The target is ribosome-binding factor A, from Bacteria candidate phyla.

Target sequence: MVSERRHKRIEGEILKIAAMTIETLKDPALRMTTITRVEITDDLKLAAVYYVSLKKSDYVQKHLKKVRGLLRNKIGKDLNLRYTPDIKFEYDKGLDYQMSMENIFKQIKNEESFRKDS

Starting binder sequence: SIRKALENLRKAAKHFSKSRRLFRSAAIYFILYLREQAEESKNPKLKERLEELAEELEEELEKFDDRSPEEFYEFAEEKVEEILEELEQ

Predicted starting complex, target first:
Amino acid sequence: MVSERRHKRIEGEILKIAAMTIETLKDPALRMTTITRVEITDDLKLAAVYYVSLKKSDYVQKHLKKVRGLLRNKIGKDLNLRYTPDIKFEYDKGLDYQMSMENIFKQIKNEESFRKDS
Amino acid sequence: SIRKALENLRKAAKHFSKSRRLFRSAAIYFILYLREQAEESKNPKLKERLEELAEELEEELEKFDDRSPEEFYEFAEEKVEEILEELEQ
Repeated sequence: MVSERRHKRIEGEILKIAAMTIETLKDPALRMTTITRVEITDDLKLAAVYYVSLKKSDYVQKHLKKVRGLLRNKIGKDLNLRYTPDIKFEYDKGLDYQMSMENIFKQIKNEESFRKDS
Repeated sequence: SIRKALENLRKAAKHFSKSRRLFRSAAIYFILYLREQAEESKNPKLKERLEELAEELEEELEKFDDRSPEEFYEFAEEKVEEILEELEQ
């Protein structure tokens, strides 16, 4: 029932919140980890947050447990969804370098529009 | 190609100077790309040099240092050009 545009917008917002949550946490074990994409179910109850890392995935997963709770809390406050989605972290086995760089450049365009840091 | 990946890192360093988070993401993607190229390489010398470079760049990202995104790019660019010149031998 949720439109594709709304679905993609929610995924983009969760991606931004997850990336900022990891950055704010400043956990050394997550320092070499970046969020690549988010897929949310049609009913908006489960979001898979995909990542890559220079560190081993088992190690990173252990530290992402603390991110999960913070992320759910932030999503609940920021997105005002009827139900806060459950979060799972998945390693992005299908990472495409070119697409990933394109997405990063899209993100800088959005952040420059807001000019909130300086 | 590696030259194209290096150009993407240059653009990231120039445009992301105010967002260290986004530059860190671009640097992580670059290092992962180098690891992938090393895995796929049929040239043992190139493979070893790319693995070595990826490790050096990871060390630069792990520790706090005074370098800017531009300085990180310059280090990477210099090393990549050395590797490419050696291959032309």

Nothing here was measured: all structures and changes in binding are computed predictions.

The first candidate makes two binder replacements, Ile31→Gln in helix 2 and Glu62→Asp in helix 3. Ile31 rests on target Leu54, while Glu62 contacts target Arg31 and Met32 and pairs with Lys55. Predicted affinity is about the same, so the starting design remains the reference, the best so far. Gln31 still meets Leu54, and Asp62 trades the Lys55 salt bridge for one with Arg31, perhaps an even exchange.

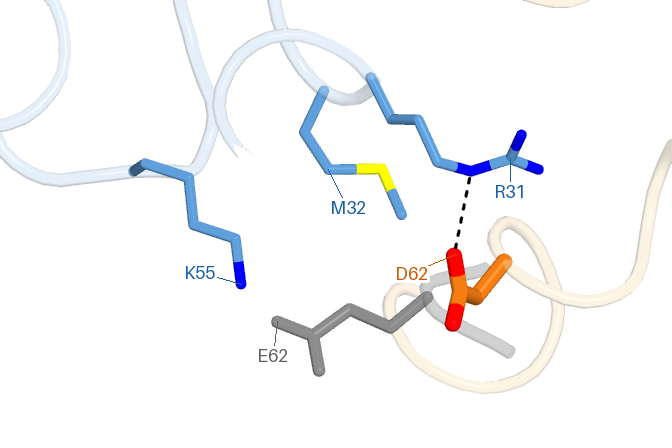
Glu62→Asp beside target Arg31, Met32 and Lys55, with the old side chain gray, the new one orange and target residues blue. Each close-up shows one of several predicted models, with close polar atoms joined by dashes; the text goes by what most predictions agree on, which may be fewer bonds.

Ile28→Trp and Phe30→His come next, both in helix 2. Ile28 sits against target Met32, Thr33, Thr34 and Leu54, whereas Phe30 only grazes target Tyr97. Predicted affinity is far lower, and the complex cannot be modelled reliably. Tryptophan may be too bulky for the site, though the histidine could also contribute.

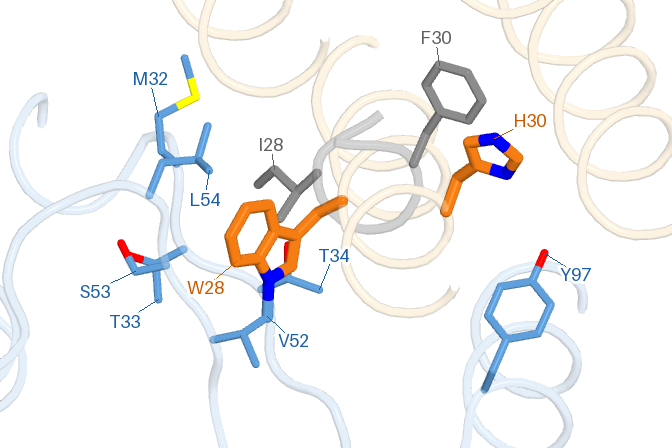
Ile28→Trp and Phe30→His with target Met32 to Thr34, Val52 to Leu54, and Tyr97.

Leu32→Arg changes a helix 2 residue that lies on target Val52 and Leu54. This candidate has lower predicted affinity. The arginine reaches target Val52 and Leu95 and hydrogen-bonds to Tyr91, but both it and binder Arg35 lose their packing against Leu54. The new polar bond probably does not repay the lost hydrophobic fit.

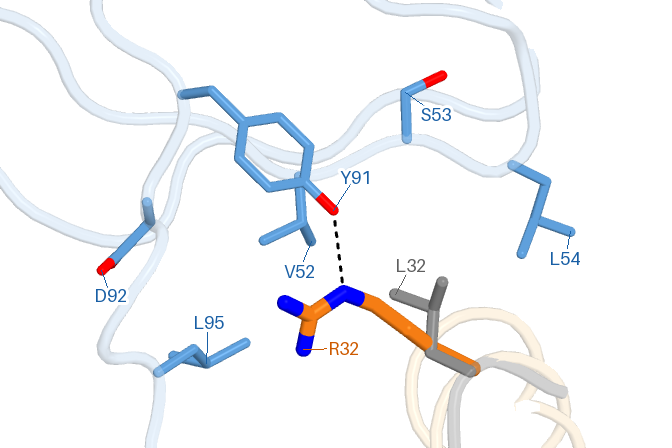
Leu32→Arg near target Val52, Leu54, Tyr91 and Leu95.

Ala5→Leu, in helix 1, is combined with Arg21→Lys, in helix 2. Ala5 touches target Tyr97; Arg21 lies against target Met20 and Glu23 and forms a salt bridge with Glu111. Predicted affinity is higher, and the candidate becomes the reference. Leu5 settles on target Met101, Lys21 has no lasting contact, and binder His15 gains a hydrogen bond to target Glu112. Added hydrophobic contact from leucine is a plausible cause, but neither replacement is tested alone.

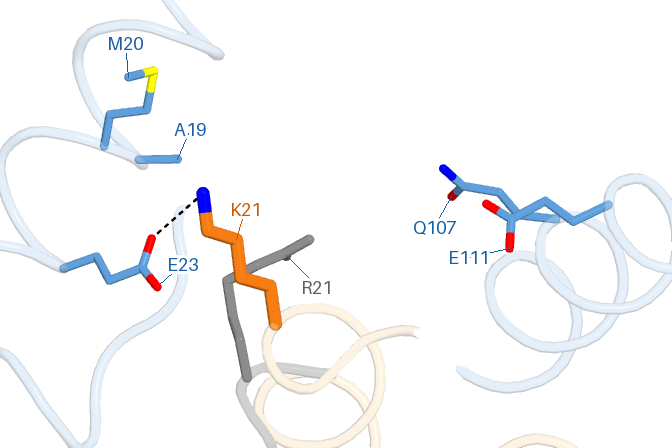
Arg21→Lys near target Met20, Glu23 and Glu111.

The next candidate carries Lys4→Arg and Ile28→Val. Lys4, in helix 1, pairs with target Glu102, and Ile28 covers target Met32, Thr34 and Leu54. Predicted affinity hardly moves, and the reference stays. Arg4 preserves the salt bridge. Val28 keeps Met32 and Leu54 but leaves Thr34, to which binder Ser25 also loses its hydrogen bond. A smaller branched hydrophobe apparently suffices here.

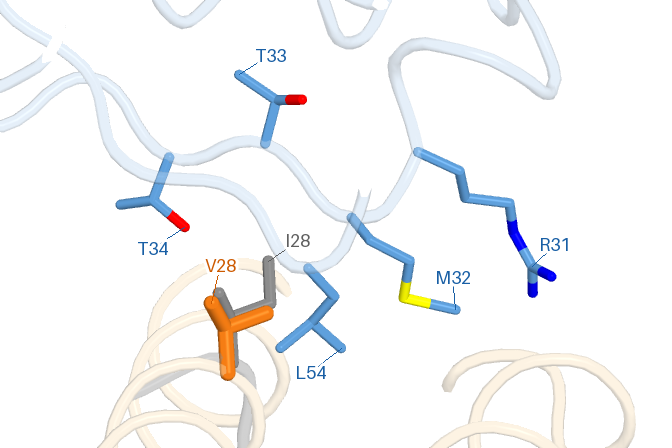
Ile28→Val against target Met32, Thr34 and Leu54.

Leu32→Tyr and Arg35→Tyr alter neighboring turns of helix 2. Leu32 contacts target Val52, Leu54 and Tyr97, while Arg35 lies along Leu54 and hydrogen-bonds to its backbone. The result is far lower predicted affinity, with no dependable binding pose. Two rings may crowd the surface around Leu54, and tyrosine is unlikely to reproduce arginine's backbone bond.

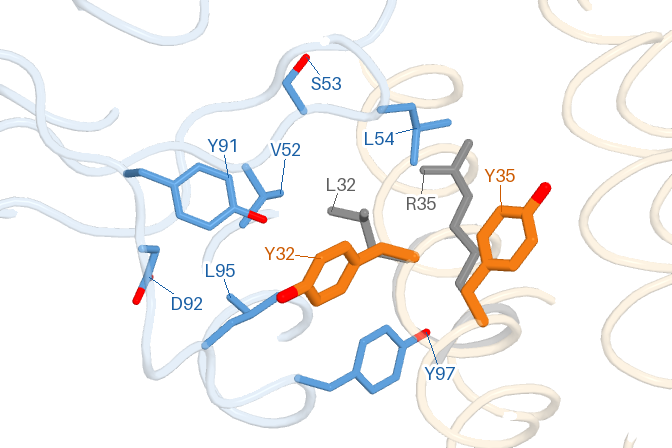
Leu32→Tyr and Arg35→Tyr around target Val52, Leu54 and Tyr97.

Phe23→Met replaces a helix 2 residue with no consistent target contact. Predicted affinity comes out higher, making this the reference. Met23 only brushes target Ile108, too little to explain the gain. Elsewhere, binder Phe16 meets target Arg115 and binder Arg24 pairs with target Glu23, while binder His15 leaves target Ile108 and Glu112. The flexible methionine may let this region settle differently.

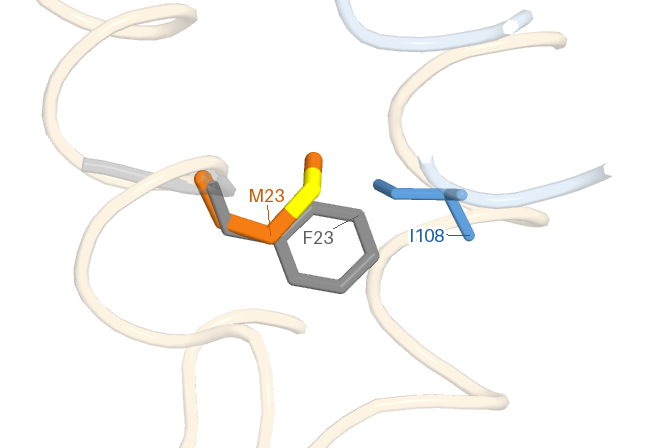
Phe23→Met beside target Ile108.

Arg35→Glu is paired with Asp65→Glu. Arg35 holds the backbone of target Leu54, and Asp65, in helix 3, forms a salt bridge with target Arg31. Together the replacements give lower predicted affinity. Neither glutamate stays in contact with the target. Glu35 cannot donate the hydrogen bond, and Glu65 keeps the charge but perhaps misplaces it; either loss could matter.

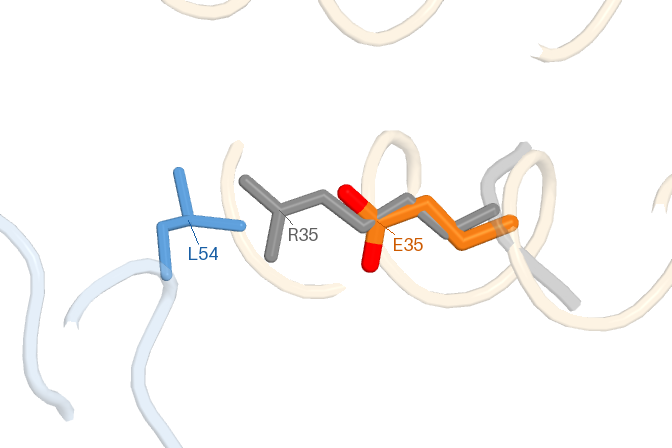
Arg35→Glu beside target Leu54.

Lys21→Ala and Ile28→Ser shorten two side chains. In the current reference Lys21 rests on target Glu23, and Ile28 spans target Met32 to Thr34 and Leu54. Predicted affinity is lower. Ala21 scarcely reaches Glu23, Ser28 retains only Leu54, and binder Arg35 no longer packs there. Serine is the likelier cause, since a small polar group leaves Met32 less covered.

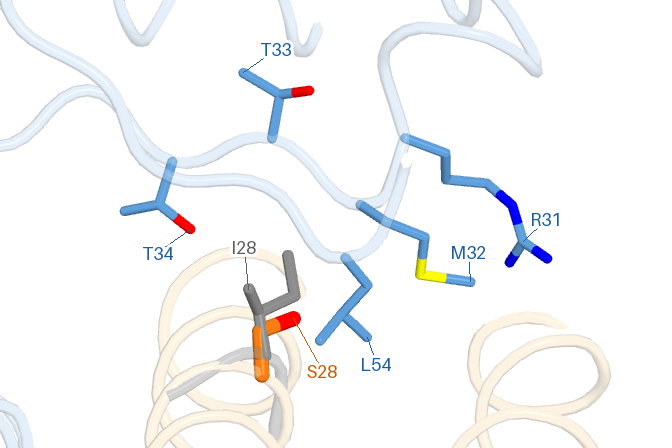
Ile28→Ser near target Met32, Thr33, Thr34 and Leu54.

Phe30→Leu changes a residue that now lies on target Met101. The candidate is level with the reference in predicted affinity and is not kept. Leucine makes the same contact, suggesting that the ring is dispensable. Binder Lys21 takes over from Arg24 in pairing with target Glu23.

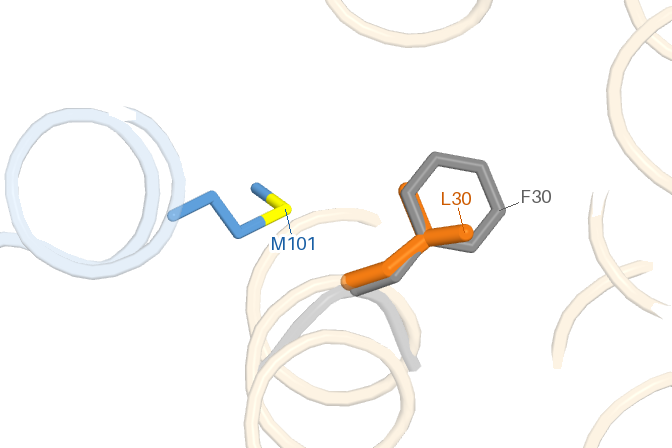
Phe30→Leu against target Met101.

Leu32→Phe puts a ring where leucine meets target Val52, Leu54 and Tyr97. Lower predicted affinity follows. Phenylalanine keeps those neighbors and adds target Ser53, but binder Tyr33 loses target Tyr97, and binder Arg35 loses its backbone hydrogen bond. The ring seems to disturb the surrounding fit, so hydrophobicity alone is not enough.

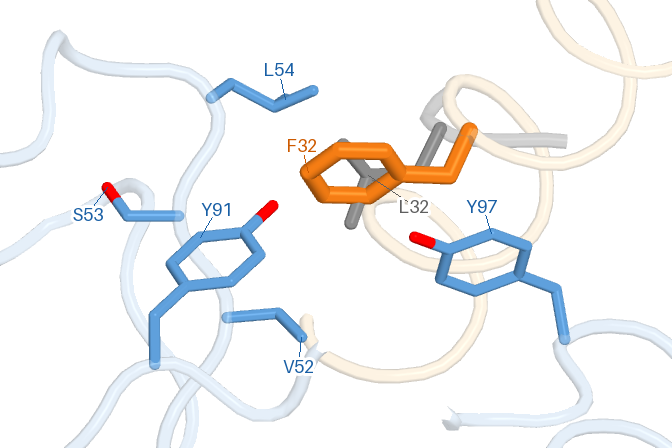
Leu32→Phe among target Val52, Ser53, Leu54 and Tyr97.

Lys21→Met removes the charge from the side chain lying on target Glu23. Predicted affinity is essentially unchanged, as is the reference. Methionine touches both Glu23 and target Ala19, so a positive charge appears unnecessary here.

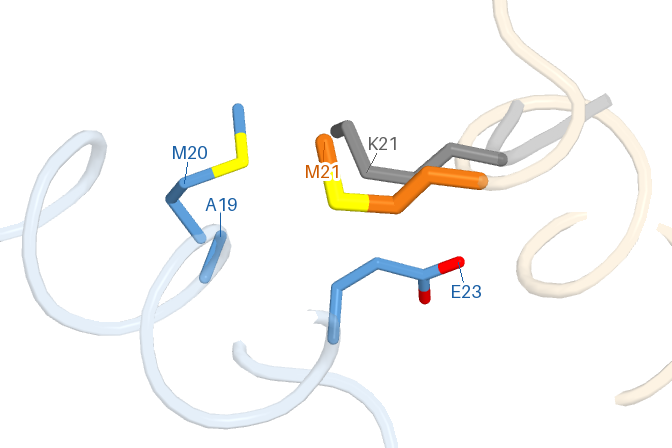
Lys21→Met beside target Ala19 and Glu23.

Arg35→Ile and Asp65→Val place hydrophobes where the reference has its hydrogen bond to target Leu54 and its salt bridge to target Arg31. Predicted affinity ends up lower. Ile35 makes no lasting contact, and Val65 only skims Arg31. These short nonpolar groups probably offer too little in return for the polar links, though the two effects remain inseparable.

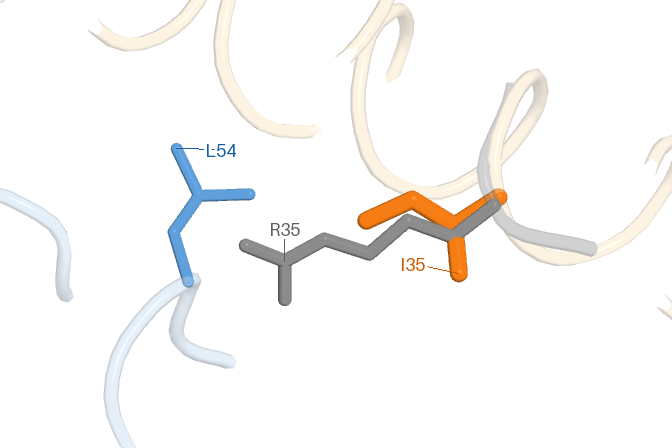
Arg35→Ile beside target Leu54.

Another candidate combines Ile28→Ala with Glu58→Arg. Ile28 sits between target Met32 and Leu54; Glu58, in helix 3, touches Leu54 and pairs with target Lys55. Its predicted affinity is far lower, and its placement on the target is uncertain. Alanine likely leaves a gap, while arginine would put a like charge near Lys55.

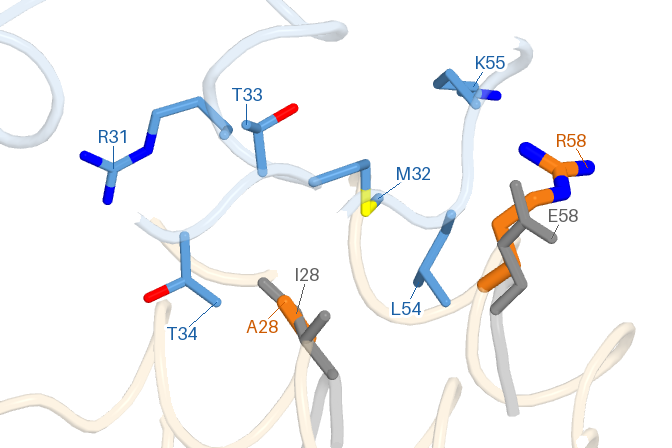
Ile28→Ala and Glu58→Arg, laid onto the earlier pose, with target Met32, Thr34, Leu54 and Lys55.

Leu22→Ala is tried together with Leu32→Phe. Leu22, in helix 2, lightly touches target Ile104, Gln107, Ile108 and Glu111, and Leu32 occupies its site by target Val52, Leu54 and Tyr97. Here predicted affinity is far lower. Ala22 just reaches Ile104, Phe32 again adds Ser53, and binder Tyr33 loses target Tyr97 and Met101. The drop exceeds that with Phe32 alone, suggesting that Leu22 matters despite its light contacts, perhaps by supporting the binder's shape.

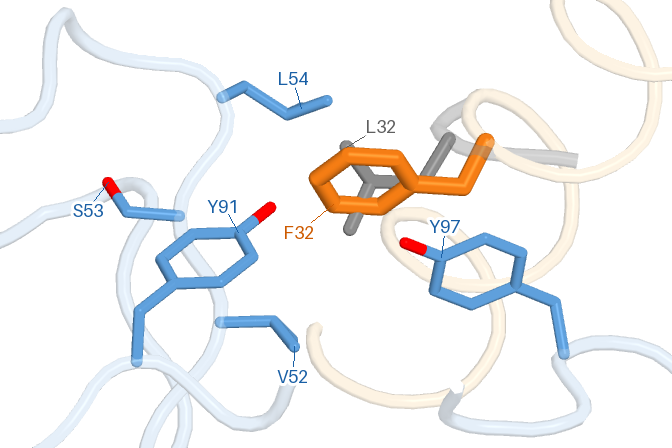
Leu32→Phe with target Val52, Ser53, Leu54 and Tyr97.

Asn8→Ile changes a helix 1 residue in glancing contact with target Phe105. There is no clear shift in predicted affinity, and the reference stands. Isoleucine lies on target Met101 and Phe105, a suitable hydrophobic match, but binder Phe16 loses target Arg115, which may offset it.

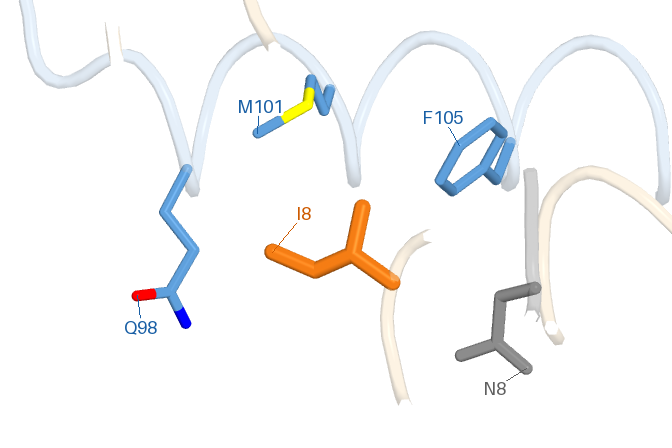
Asn8→Ile near target Met101 and Phe105, with the old binder laid onto the new pose.

Lys21→Tyr and Leu61→Tyr replace residues resting on target Glu23 and, from helix 3, target Met32. Predicted affinity stays about the same, and neither is adopted. Tyr21 hydrogen-bonds to target Thr34 and the Ile35 backbone, and Tyr61 to the target Arg31 backbone, but binder Glu58 loses its salt bridge with target Lys55. That loss and the cost of removing water from polar groups may cancel the gains.

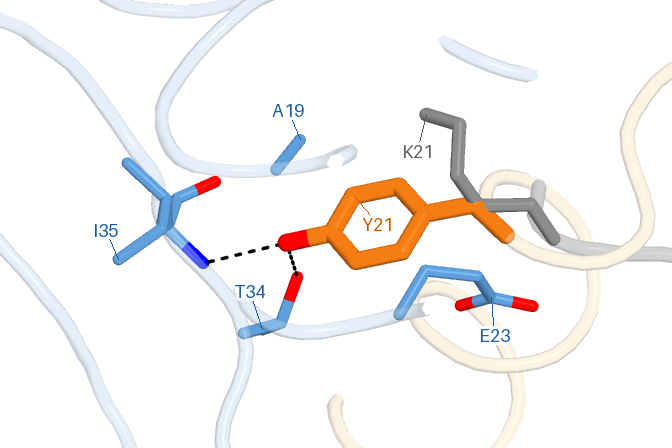
Lys21→Tyr near target Ala19, Glu23, Thr34 and Ile35.

Met23→Leu changes the residue that brushes target Ile108. Predicted affinity matches the reference, which is retained. Leucine sits more fully on Ile108, while binder Tyr33 loses target Met101. Either non-aromatic hydrophobe seems acceptable here.

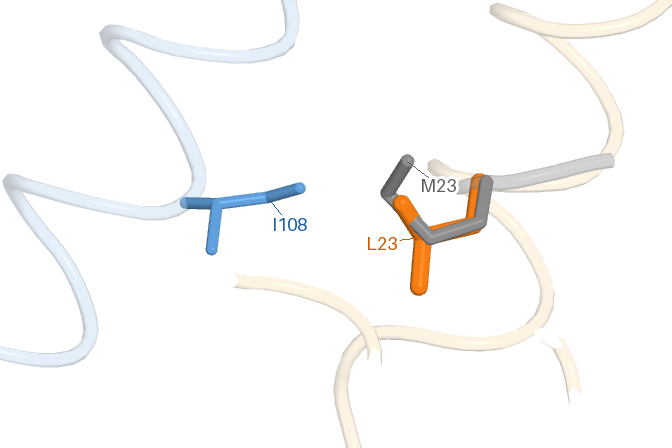
Met23→Leu beside target Ile108.

The best design overall carries Ala5→Leu, Arg21→Lys and Phe23→Met. Its predicted affinity is far higher than that of the starting design, and its interface is modelled with confidence.

Final binder sequence: SIRKLLENLRKAAKHFSKSRKLMRSAAIYFILYLREQAEESKNPKLKERLEELAEELEEELEKFDDRSPEEFYEFAEEKVEEILEELEQ

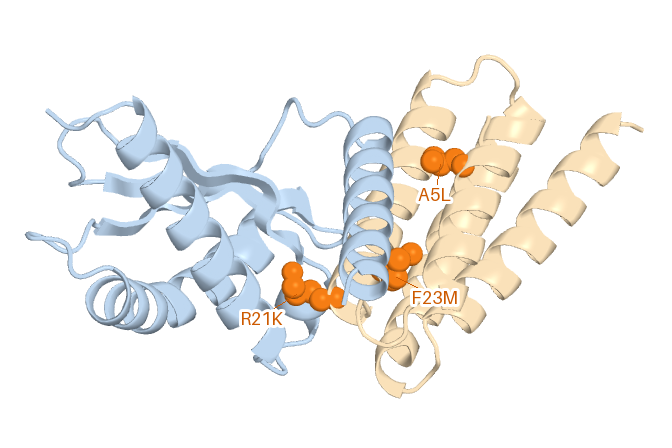
The final complex, with the target pale blue, the binder pale orange and side chains that differ from the start as orange spheres.

The predictions favor a binder whose helix 2 fits closely over target Met32, Thr34, Val52 and Leu54. That means leucine at binder position 32, where arginine and phenylalanine each lower predicted affinity, and isoleucine or valine at 28, where very small or bulky residues appear only in poorer candidates. They also favor keeping binder Arg35 for the target Leu54 backbone, Glu58 for target Lys55 and Asp65 for target Arg31, although these are changed only in paired replacements.

Along the target helix bearing Met101, Ile104 and Ile108, the preferred binder has leucine at 5 and 22, methionine or leucine at 23, and phenylalanine or leucine at 30. Binder Tyr29 bridges the target's strands and this helix, with Tyr33 alongside, but neither is ever varied. Binder positions 8, 21, 31, 61 and 62 tolerate change, and extra contacts there bring no clear predicted gain. The main things to avoid are crowding or underfilling the surface around target Leu54 and giving up the polar links beside it.